# A nanobody against a Cytophagales DNA-binding protein

A leucine sits on a loop of the target, a DNA-binding protein from Cytophagales, between an isoleucine and a valine. This hydrophobic stretch and the neighboring helices form the site for a nanobody.

Target sequence, possibly a single domain: MLHLLKKAQTGVRTREDVYTEFKTLVNMSPLELENWLETKTSRTPGQDTCESELVIDKKISRKLIKILLKKKIMLTKGEYECMDTIVNHINQLYNHKPTNDILVSNWRYALMNLGHDPLKVLEN

Starting nanobody: QVQLQESGGGLVQAGGSLRLSCVASGRTFINDPMVWFRQAPGKERKFVAAIDKSYTDYAESVKGRFTISRDNAKNTVHLQMNSLKPEDTAVYYCHSKDFEEGKDYWGKGTQVTVSS

The predicted pose of the binder on its target:
């Protein structure tokens, strides 16, 4: 009982909350993301060991494309866990937003590897 | 061969306006970000404004005074500079990032001088 109360106090998200936040944050289409991942620029984040927070496992980016192509009802437990990881990573990257030149930054490129282009939000 | 060419610089009194242009040749850049930087004598090159498709961003020091825009039919980016201050005096450079090849292209720059 006490262990369950401690977990509830940490703010564990439901699958529906994960799905809703994922659909909000992942704003690149499967085609747009596929085209981006083929660029040389998409590979630049994390090439310097001092940029460890910008490292995106390519397996996650490719699994993301598969998730985006699936109907919601076909999503597995493992895919929901991947979506939760992606949402958390996008939110963590926002703690490192550059103060200048966002458009050509490794920060933006790392986010785009997670299916999120911050420029689609900045016009708000 | 990719070339970026700035124009529209000059001498203007404080409070005045200038419109800079950057014409790209050798490739179509409608899918690449375009960025304006400026560099005052003896100082580091600083970000001014950027555009990627319809998205824009500005340095805090120029918000509300400068407007970046893009004419894809002419491969041209503009920087409309209003309410100019002596602190805006610099060489203005345009920059394009080729995402596919990971290359950076720079123009030669255009001088903007704002007198008091």
């Amino acid at each position: 009982m006490l262990h369950l109360l401690k977990k509830a106090q940490t703010g564990v998200r439901t699958r529906e909350d994960v799905y809703t936040e994922f659909k909000t944050l992942v704003n690149m289409s499967p085609l747009e993301l596929e085209n981006w991942l083929e660029t040389k620029t998409s590979r630049t984040p994390g090439q310097d060991t001092c940029e460890s927070e910008l490292v995106i496992d390519k397996k996650i980016s490719r699994k993301l494309i598969k998730i985006l192509l699936k109907k919601k009802i076909m999503l597995t437990k493992g895919e929901y866990e991947c979506m939760d990881t992606i949402v958390n990573h996008i939110n963590q990257l926002y703690n490192h937003k550059p103060t200048n030149d966002i458009l050509v930054s490794n920060w933006r490129y790392a986010l785009m590897n997670l299916g999120h282009d911050p420029l689609k939000v900045l016009e708000n | 061969q990719v070339q970026l060419q700035e124009s529209g610089g000059g001498l203007v009194q404080a409070g005045g306006s200038l419109r800079l242009s950057c014409v790209a040749s050798g490739r179509t850049f409608i899918n690449d970000p375009m960025v304006w930087f400026r560099q005052a004598p003896g100082k580091e090159r600083k970000f001014v404004a950027a555009i990627d498709k319809s998205y824009t961003d500005y340095a805090e020091s120029v918000k509300g005074r400068f407007t970046i825009s893009r004419d894809n039919a002419k491969n041209t980016v503009h920087l409309q500079m209003n309410s100019l201050k002596p602190e805006d005096t610099a060489v203005y450079y345009c920059h394009s990032k080729d995402f596919e090849e990971g290359k950076d292209y720079w123009g030669k720059g255009t001088q903007v001088t704002v007198s008091s």

All structures and outcomes here come from computation, and none has been confirmed by experiment. Residues are numbered sequentially along each chain, without an antibody numbering scheme.

At the outset, the binder's CDR1 and CDR2 loops meet target Leu103, and framework Phe37 and Phe47 rest against target Asp101. CDR2 also reaches the target's C-terminal end, while CDR3 runs alongside target Lys40 and Thr41. Each round modifies the best design so far and is compared with it.

## CDR1 and the target's hydrophobic loop

Round 1 changes binder proline 33 to leucine and glutamate 101 to aspartate. Pro33 packs against target Leu103 and Val104, and Glu101, in CDR3, forms a salt bridge with target Lys40. The resulting binder is predicted to be far looser than the start. It has no reliable pose, and either substitution could be responsible.

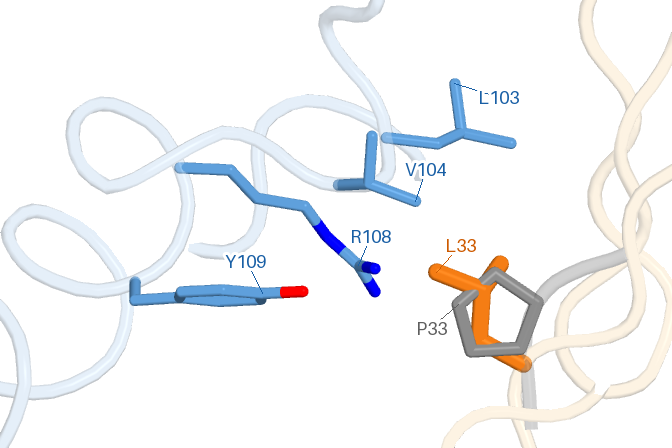
Binder proline 33 to leucine near target Leu103 and Val104, with the old side chain gray, the new one orange and target residues blue. Throughout, dashed lines are the polar contacts of just the one model drawn; a bond that most other predictions lack is treated as absent in the text.

Round 2 tests proline 33 to tyrosine alone, at the same contact with target Leu103 and Val104. Set against the start, this variant is a much weaker binder in the model and finds no convincing placement. Proline is compact and restrains the backbone, so a larger, more flexible residue may crowd the target or loosen CDR1.

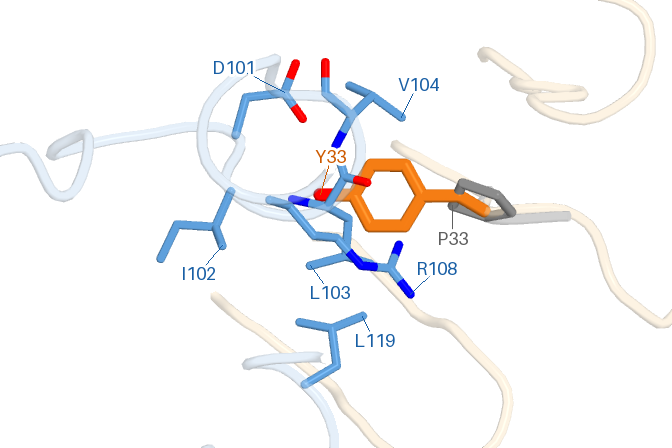
Binder proline 33 to tyrosine, overlaid on the earlier pose near target Leu103 and Val104.

## The contacts of CDR2 and CDR3

Round 3 pairs alanine 50 to asparagine with glutamate 101 to aspartate. Binder Ala50 lies against target Leu103, and Glu101 bridges to target Lys40. The mutant is expected to bind less avidly, and its pose is uncertain. A polar amide may suit the leucine poorly, though this round cannot separate the substitutions.

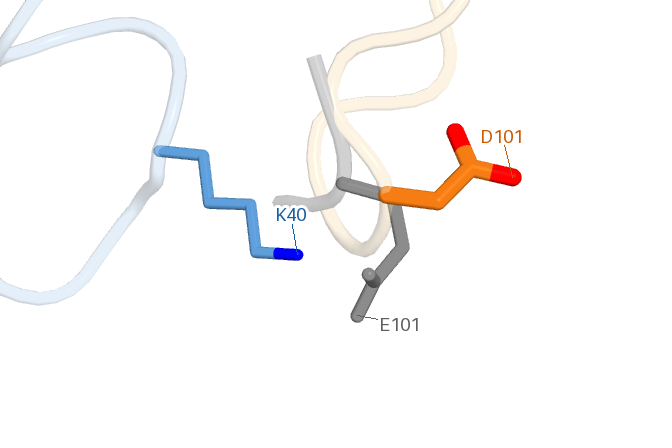
Binder glutamate 101 to aspartate, overlaid on the earlier pose beside target Lys40.

Round 4 models aspartate 52 to serine. Binder Asp52 touches target Leu103 and Leu119 and forms a salt bridge with Arg108. The substitution appears to impair predicted binding severely, leaving no dependable pose. Serine has no charge to offer the arginine, which probably accounts for the loss.

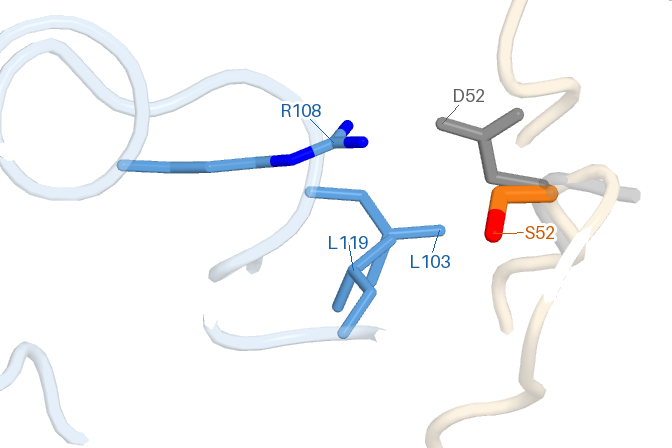
Binder aspartate 52 to serine, overlaid on the earlier pose near target Leu103, Arg108 and Leu119.

Round 5 combines alanine 50 to asparagine, again at target Leu103, with phenylalanine 99 to threonine. Binder Phe99 nestles against target Trp36, Thr41 and Tyr109 and hydrogen bonds to Thr41 through its backbone. With both applied, computed binding goes down sharply and the placement becomes unreliable. Threonine is probably too small to replace the aromatic ring, but the asparagine may also contribute.

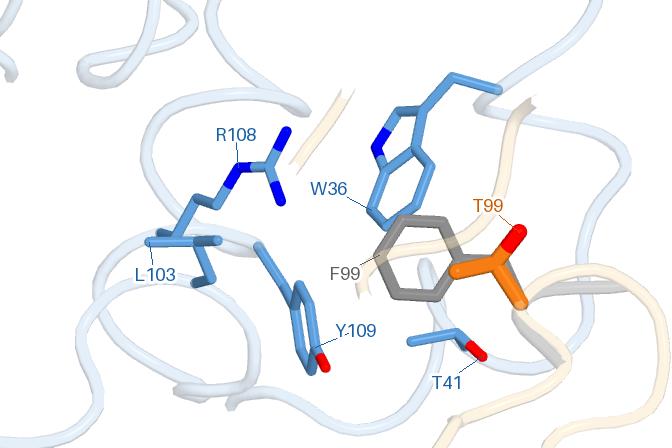
Binder phenylalanine 99 to threonine, overlaid on the earlier pose near target Trp36, Thr41 and Tyr109.

Round 6 changes isoleucine 51 to leucine and tyrosine 55 to glycine. Binder Ile51 only grazes target Leu103, while Tyr55 covers target Leu119 and Glu123. The result is a far looser binder by prediction, without a settled pose. Losing the whole tyrosine side chain is the likelier cause, although it is not isolated.

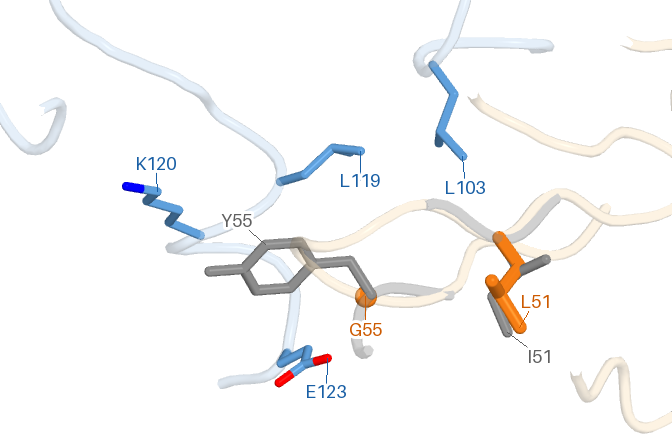
Binder tyrosine 55 to glycine and isoleucine 51 to leucine, overlaid on the earlier pose near target Leu103, Leu119 and Glu123.

Round 7 makes aspartate 57 to serine and glycine 102 to proline. Both binder residues make only light contact, Asp57 with target Ile102 and Leu103, and Gly102 with target Lys40 and Thr41. The variant is modeled as much weaker than the start, with no trustworthy pose. Such faint contacts explain little, but proline may restrict a bend that CDR3 needs.

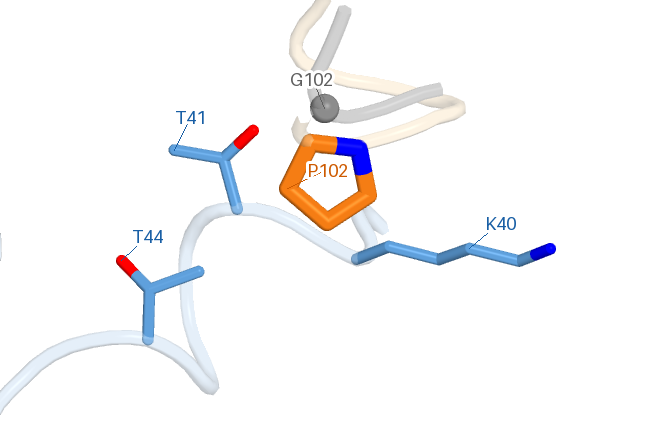
Binder glycine 102 to proline, near target Lys40 and Thr41.

Round 8 tries glutamate 101 to glutamine with glycine 102 to leucine, at the binder's salt bridge to target Lys40 and the glancing contact beside it. The model says this mutant should bind far less avidly, and cannot place it with confidence. The lost charge, the added hydrophobic bulk or both could be at fault.

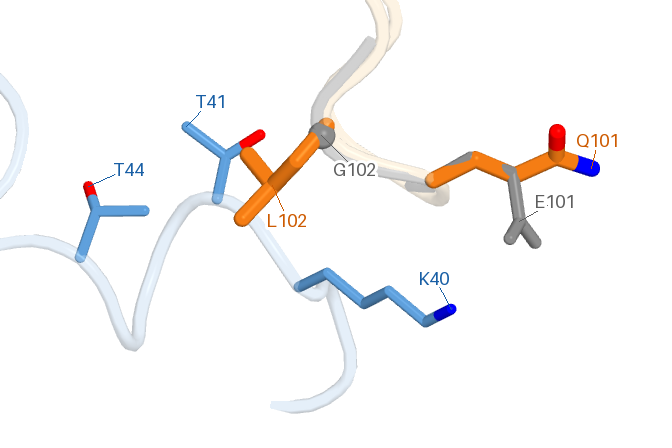
Binder glycine 102 to leucine and glutamate 101 to glutamine, overlaid on the earlier pose near target Lys40 and Thr41.

Round 9 models tyrosine 55 to threonine alone, replacing the binder's ring over target Leu119 and Glu123. It appears to impair predicted binding, and no firm pose emerges. A short side chain probably cannot cover the same surface. The start remains the best design so far.

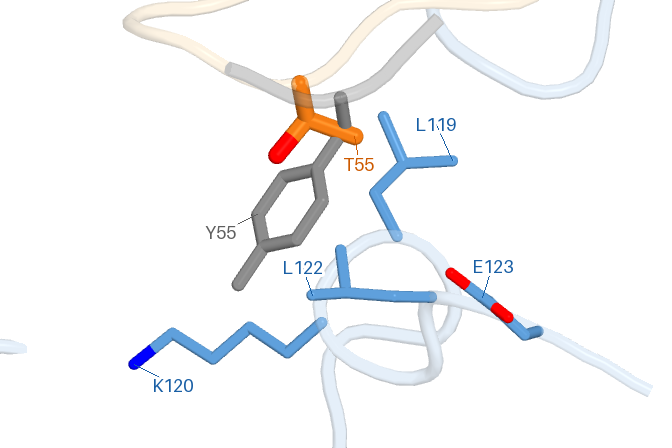
Binder tyrosine 55 to threonine, near target Leu119 and Glu123.

## The target's loop backbone and Lys40

Round 10 introduces aspartate 57 to glutamate and glutamate 100 to glutamine. Binder Asp57 brushes target Ile102 and Leu103, and Glu100 shares a backbone hydrogen bond with target Lys40. With these applied, computed binding goes up, and both are carried forward.

Binder Glu57 now packs along target Asn100, Asp101 and Ile102 and hydrogen bonds to the backbone of the latter two. Gln100 keeps the bond to Lys40, and binder Ser54 gains a backbone bond to target Asn124. Glutamate's extra reach plausibly explains the gain, though the glutamine may share the credit.

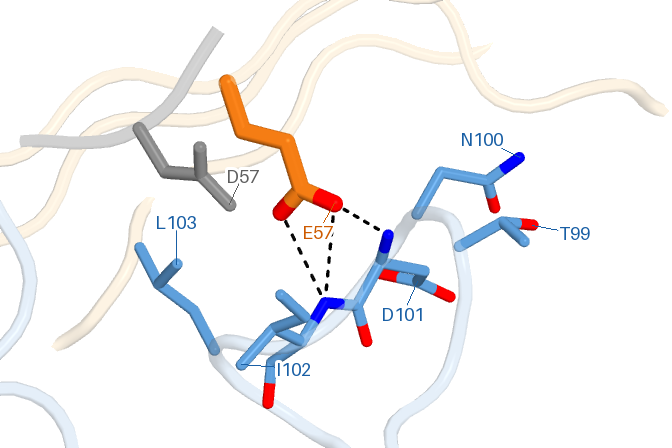
Binder aspartate 57 to glutamate, beside target Asn100, Asp101 and Ile102.

Round 11 joins tyrosine 55 to serine with glycine 102 to proline. Binder Tyr55 now rests on target Leu103, Leu119 and Leu122, while Gly102 still skims target Lys40 and Thr41. The predicted binder is far looser than the best design so far and lacks a credible pose. Lost leucine packing and a constrained CDR3 are both plausible causes.

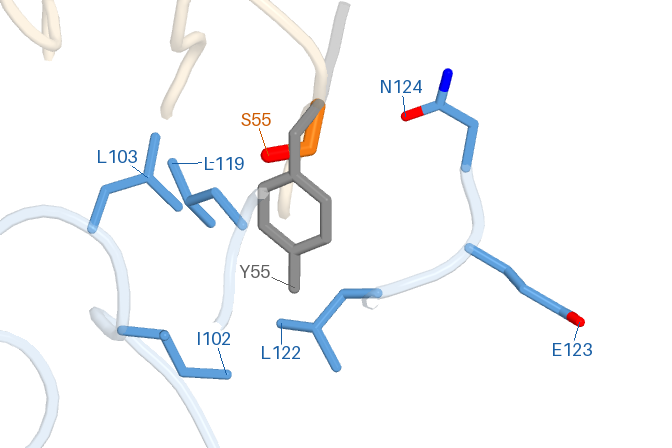
Binder tyrosine 55 to serine, overlaid on the earlier pose near target Leu103, Leu119 and Leu122.

Round 12 isolates glutamate 101 to aspartate, shortening the binder's partner for target Lys40. The variant is a roughly equivalent binder in the model and is not kept. Asp101 scarcely reaches the lysine, so this salt bridge seems dispensable. That points toward Leu33 and Asn50 as the liabilities in rounds 1 and 3, although the background has since changed.

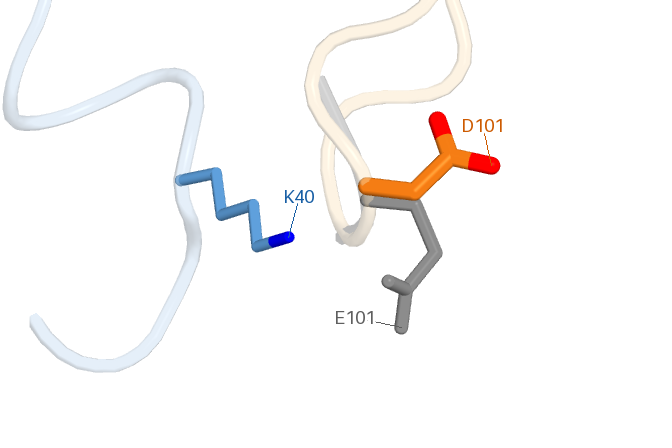
Binder glutamate 101 to aspartate, beside target Lys40.

## Arg108, the C-terminal end and the CDR3 edge

Round 13 makes aspartate 52 to glutamate and serine 54 to arginine. Binder Asp52 pairs with target Arg108 beside Leu103 and Leu119, and Ser54 bonds through its backbone to target Asn124. The mutant is expected to bind more avidly and becomes the best design so far.

Glu52 keeps the same partners, while Arg54 only brushes Asn124, so the contacts do not explain the gain. A longer acid might meet Arg108 more comfortably, or the arginine might complement the target's acidic end.

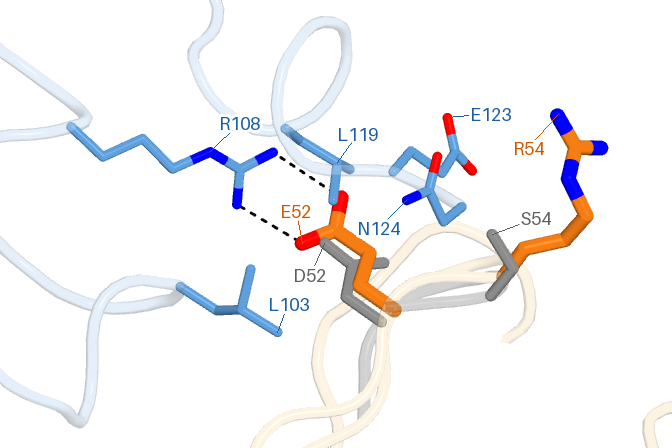
Binder aspartate 52 to glutamate and serine 54 to arginine, near target Arg108, Leu119 and Asn124.

Round 14 models glutamate 52 to aspartate with glutamine 100 to aspartate. Binder Glu52 bridges to target Arg108, and Gln100 touches target Thr39 while bonding to the Lys40 backbone. The pair appears to impair predicted binding greatly.

The salt bridge and backbone bond survive, but position 100 leaves Thr39, and binder Tyr55 loses target Leu122. Shorter side chains may fit less well at either position, though these modest changes hardly account for so large a drop.

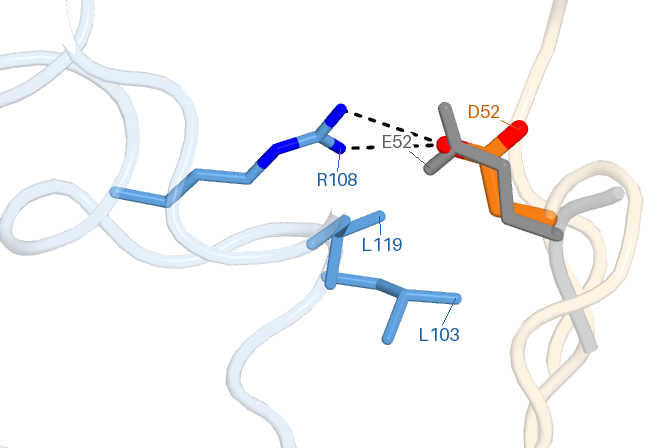
Binder glutamate 52 to aspartate, near target Leu103, Arg108 and Leu119.

Round 15 substitutes both aromatic residues at once, tyrosine 55 to lysine and phenylalanine 99 to leucine. Binder Tyr55 spans target Leu103, Leu119, Leu122 and Glu123, and Phe99 meets target Trp36, Thr41 and Tyr109. With these applied, computed binding goes down.

Lys55 retains only Glu123, while Leu99 keeps its backbone bonds and Tyr109 contact but loses Trp36. Elsewhere, binder Glu57 shifts toward target Leu103, which binder Pro33 no longer touches. Reduced hydrophobic coverage at either site is the likely cost.

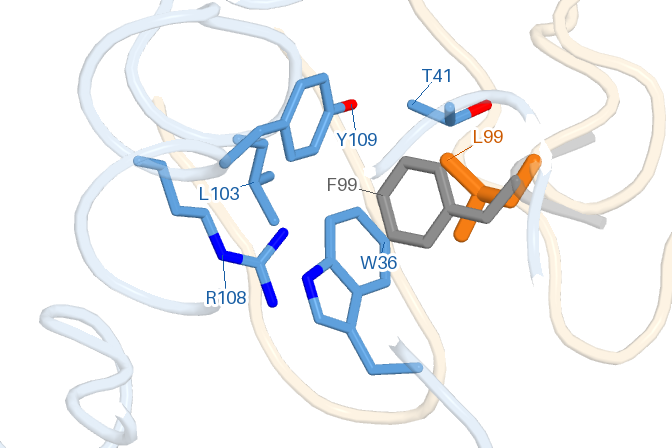
Binder phenylalanine 99 to leucine, near target Trp36, Thr41 and Tyr109.

Round 16 changes isoleucine 51 to aspartate and glycine 102 to aspartate. Binder Ile51 is barely in reach of target Leu103, as Gly102 is of target Lys40 and Thr41. The resulting binder is predicted to be about as tight as the best design so far, and neither substitution is kept.

Asp51 remains peripheral. Asp102 packs against Lys40 and Thr41 and hydrogen bonds to the latter, and binder Phe99 gains a backbone bond to Lys40. These contacts may be worth little, or losing the isoleucine may offset them.

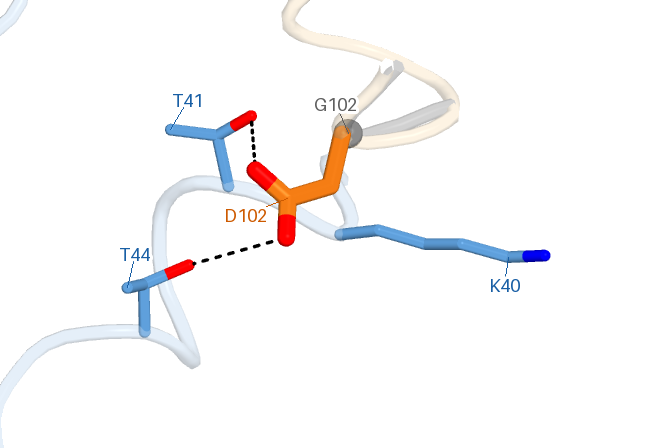
Binder glycine 102 to aspartate, near target Lys40 and Thr41.

Round 17 tests lysine 53 to arginine, at a CDR2 position with no consistent target contact. Set against the best design so far, the variant is a stronger binder in the model and is carried forward.

Binder Arg53 packs against target Leu119 and Glu123 and forms a salt bridge with the glutamate. The charge is unchanged, so the benefit probably comes from arginine's reach and its flat guanidinium group, which pairs well with a carboxylate.

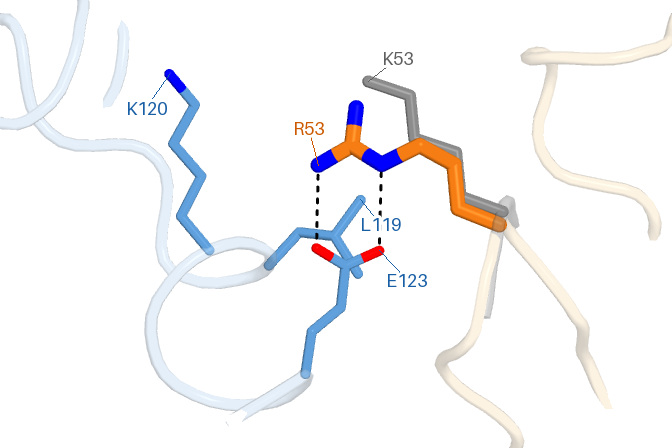
Binder lysine 53 to arginine, near target Leu119 and Glu123.

Round 18 combines arginine 54 to serine with tyrosine 55 to alanine. Binder Arg54 now bonds through its backbone to target Glu123, and Tyr55 contacts target Ile102, Leu103, Leu119 and Leu122. By prediction, the mutant should bind far less avidly.

Ser54 merely grazes target Asn124, and Ala55 holds only Leu119. Binder Pro33 and Glu52 also lose target Leu103, and Arg53 loses Leu119. The tyrosine may help seat its neighbors, though the change at position 54 could contribute.

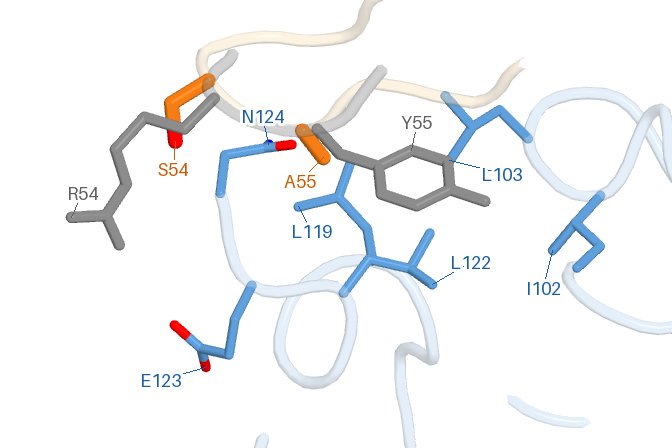
Binder tyrosine 55 to alanine and arginine 54 to serine, near target Leu103, Leu119, Leu122 and Glu123.

Round 19 models glycine 102 to proline alone, at the binder's light contact with target Lys40 and Thr41. It appears to impair predicted binding severely, and no reliable pose remains. Since aspartate seems tolerated here, proline's backbone restriction is a likelier cause than a strict need for glycine. It may also explain much of the loss in rounds 7 and 11.

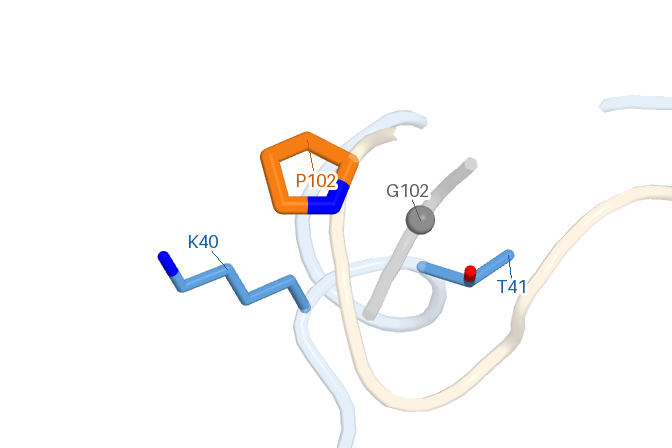
Binder glycine 102 to proline, near target Lys40 and Thr41.

## What the target wants from a binder

The best design overall comes from round 17 and carries Glu52, Arg53, Arg54, Glu57 and Gln100. It is predicted to bind far better than the start, with moderate confidence in the modeled interface.

Final sequence: QVQLQESGGGLVQAGGSLRLSCVASGRTFINDPMVWFRQAPGKERKFVAAIERRYTEYAESVKGRFTISRDNAKNTVHLQMNSLKPEDTAVYYCHSKDFQEGKDYWGKGTQVTVSS

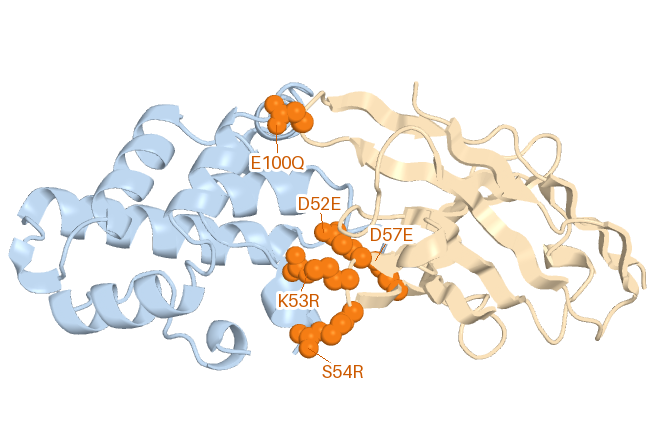
The final complex, with the target pale blue, the binder pale orange and side chains that differ from the start as orange spheres.

The predictions favor close coverage of the target's hydrophobic surface: compact Pro33 against Leu103 and Val104, and aromatic Tyr55 across the leucines. Phe99 appears to suit target Trp36 and Tyr109, although it is only replaced in combination.

Around this packing, they favor long, charged side chains. Binder position 52 suits an acid facing target Arg108, position 53 an arginine facing Glu123, and position 57 a glutamate reaching the loop backbone. The advantage of glutamate over aspartate, like that of Arg54 and Gln100, rests on paired substitutions. The salt bridge from binder Glu101 to target Lys40 seems to matter less.

The predictions argue against bulk at binder position 33, loss of the charge at 52, loss of the ring at 55, proline at 102 and, more tentatively, asparagine at 50.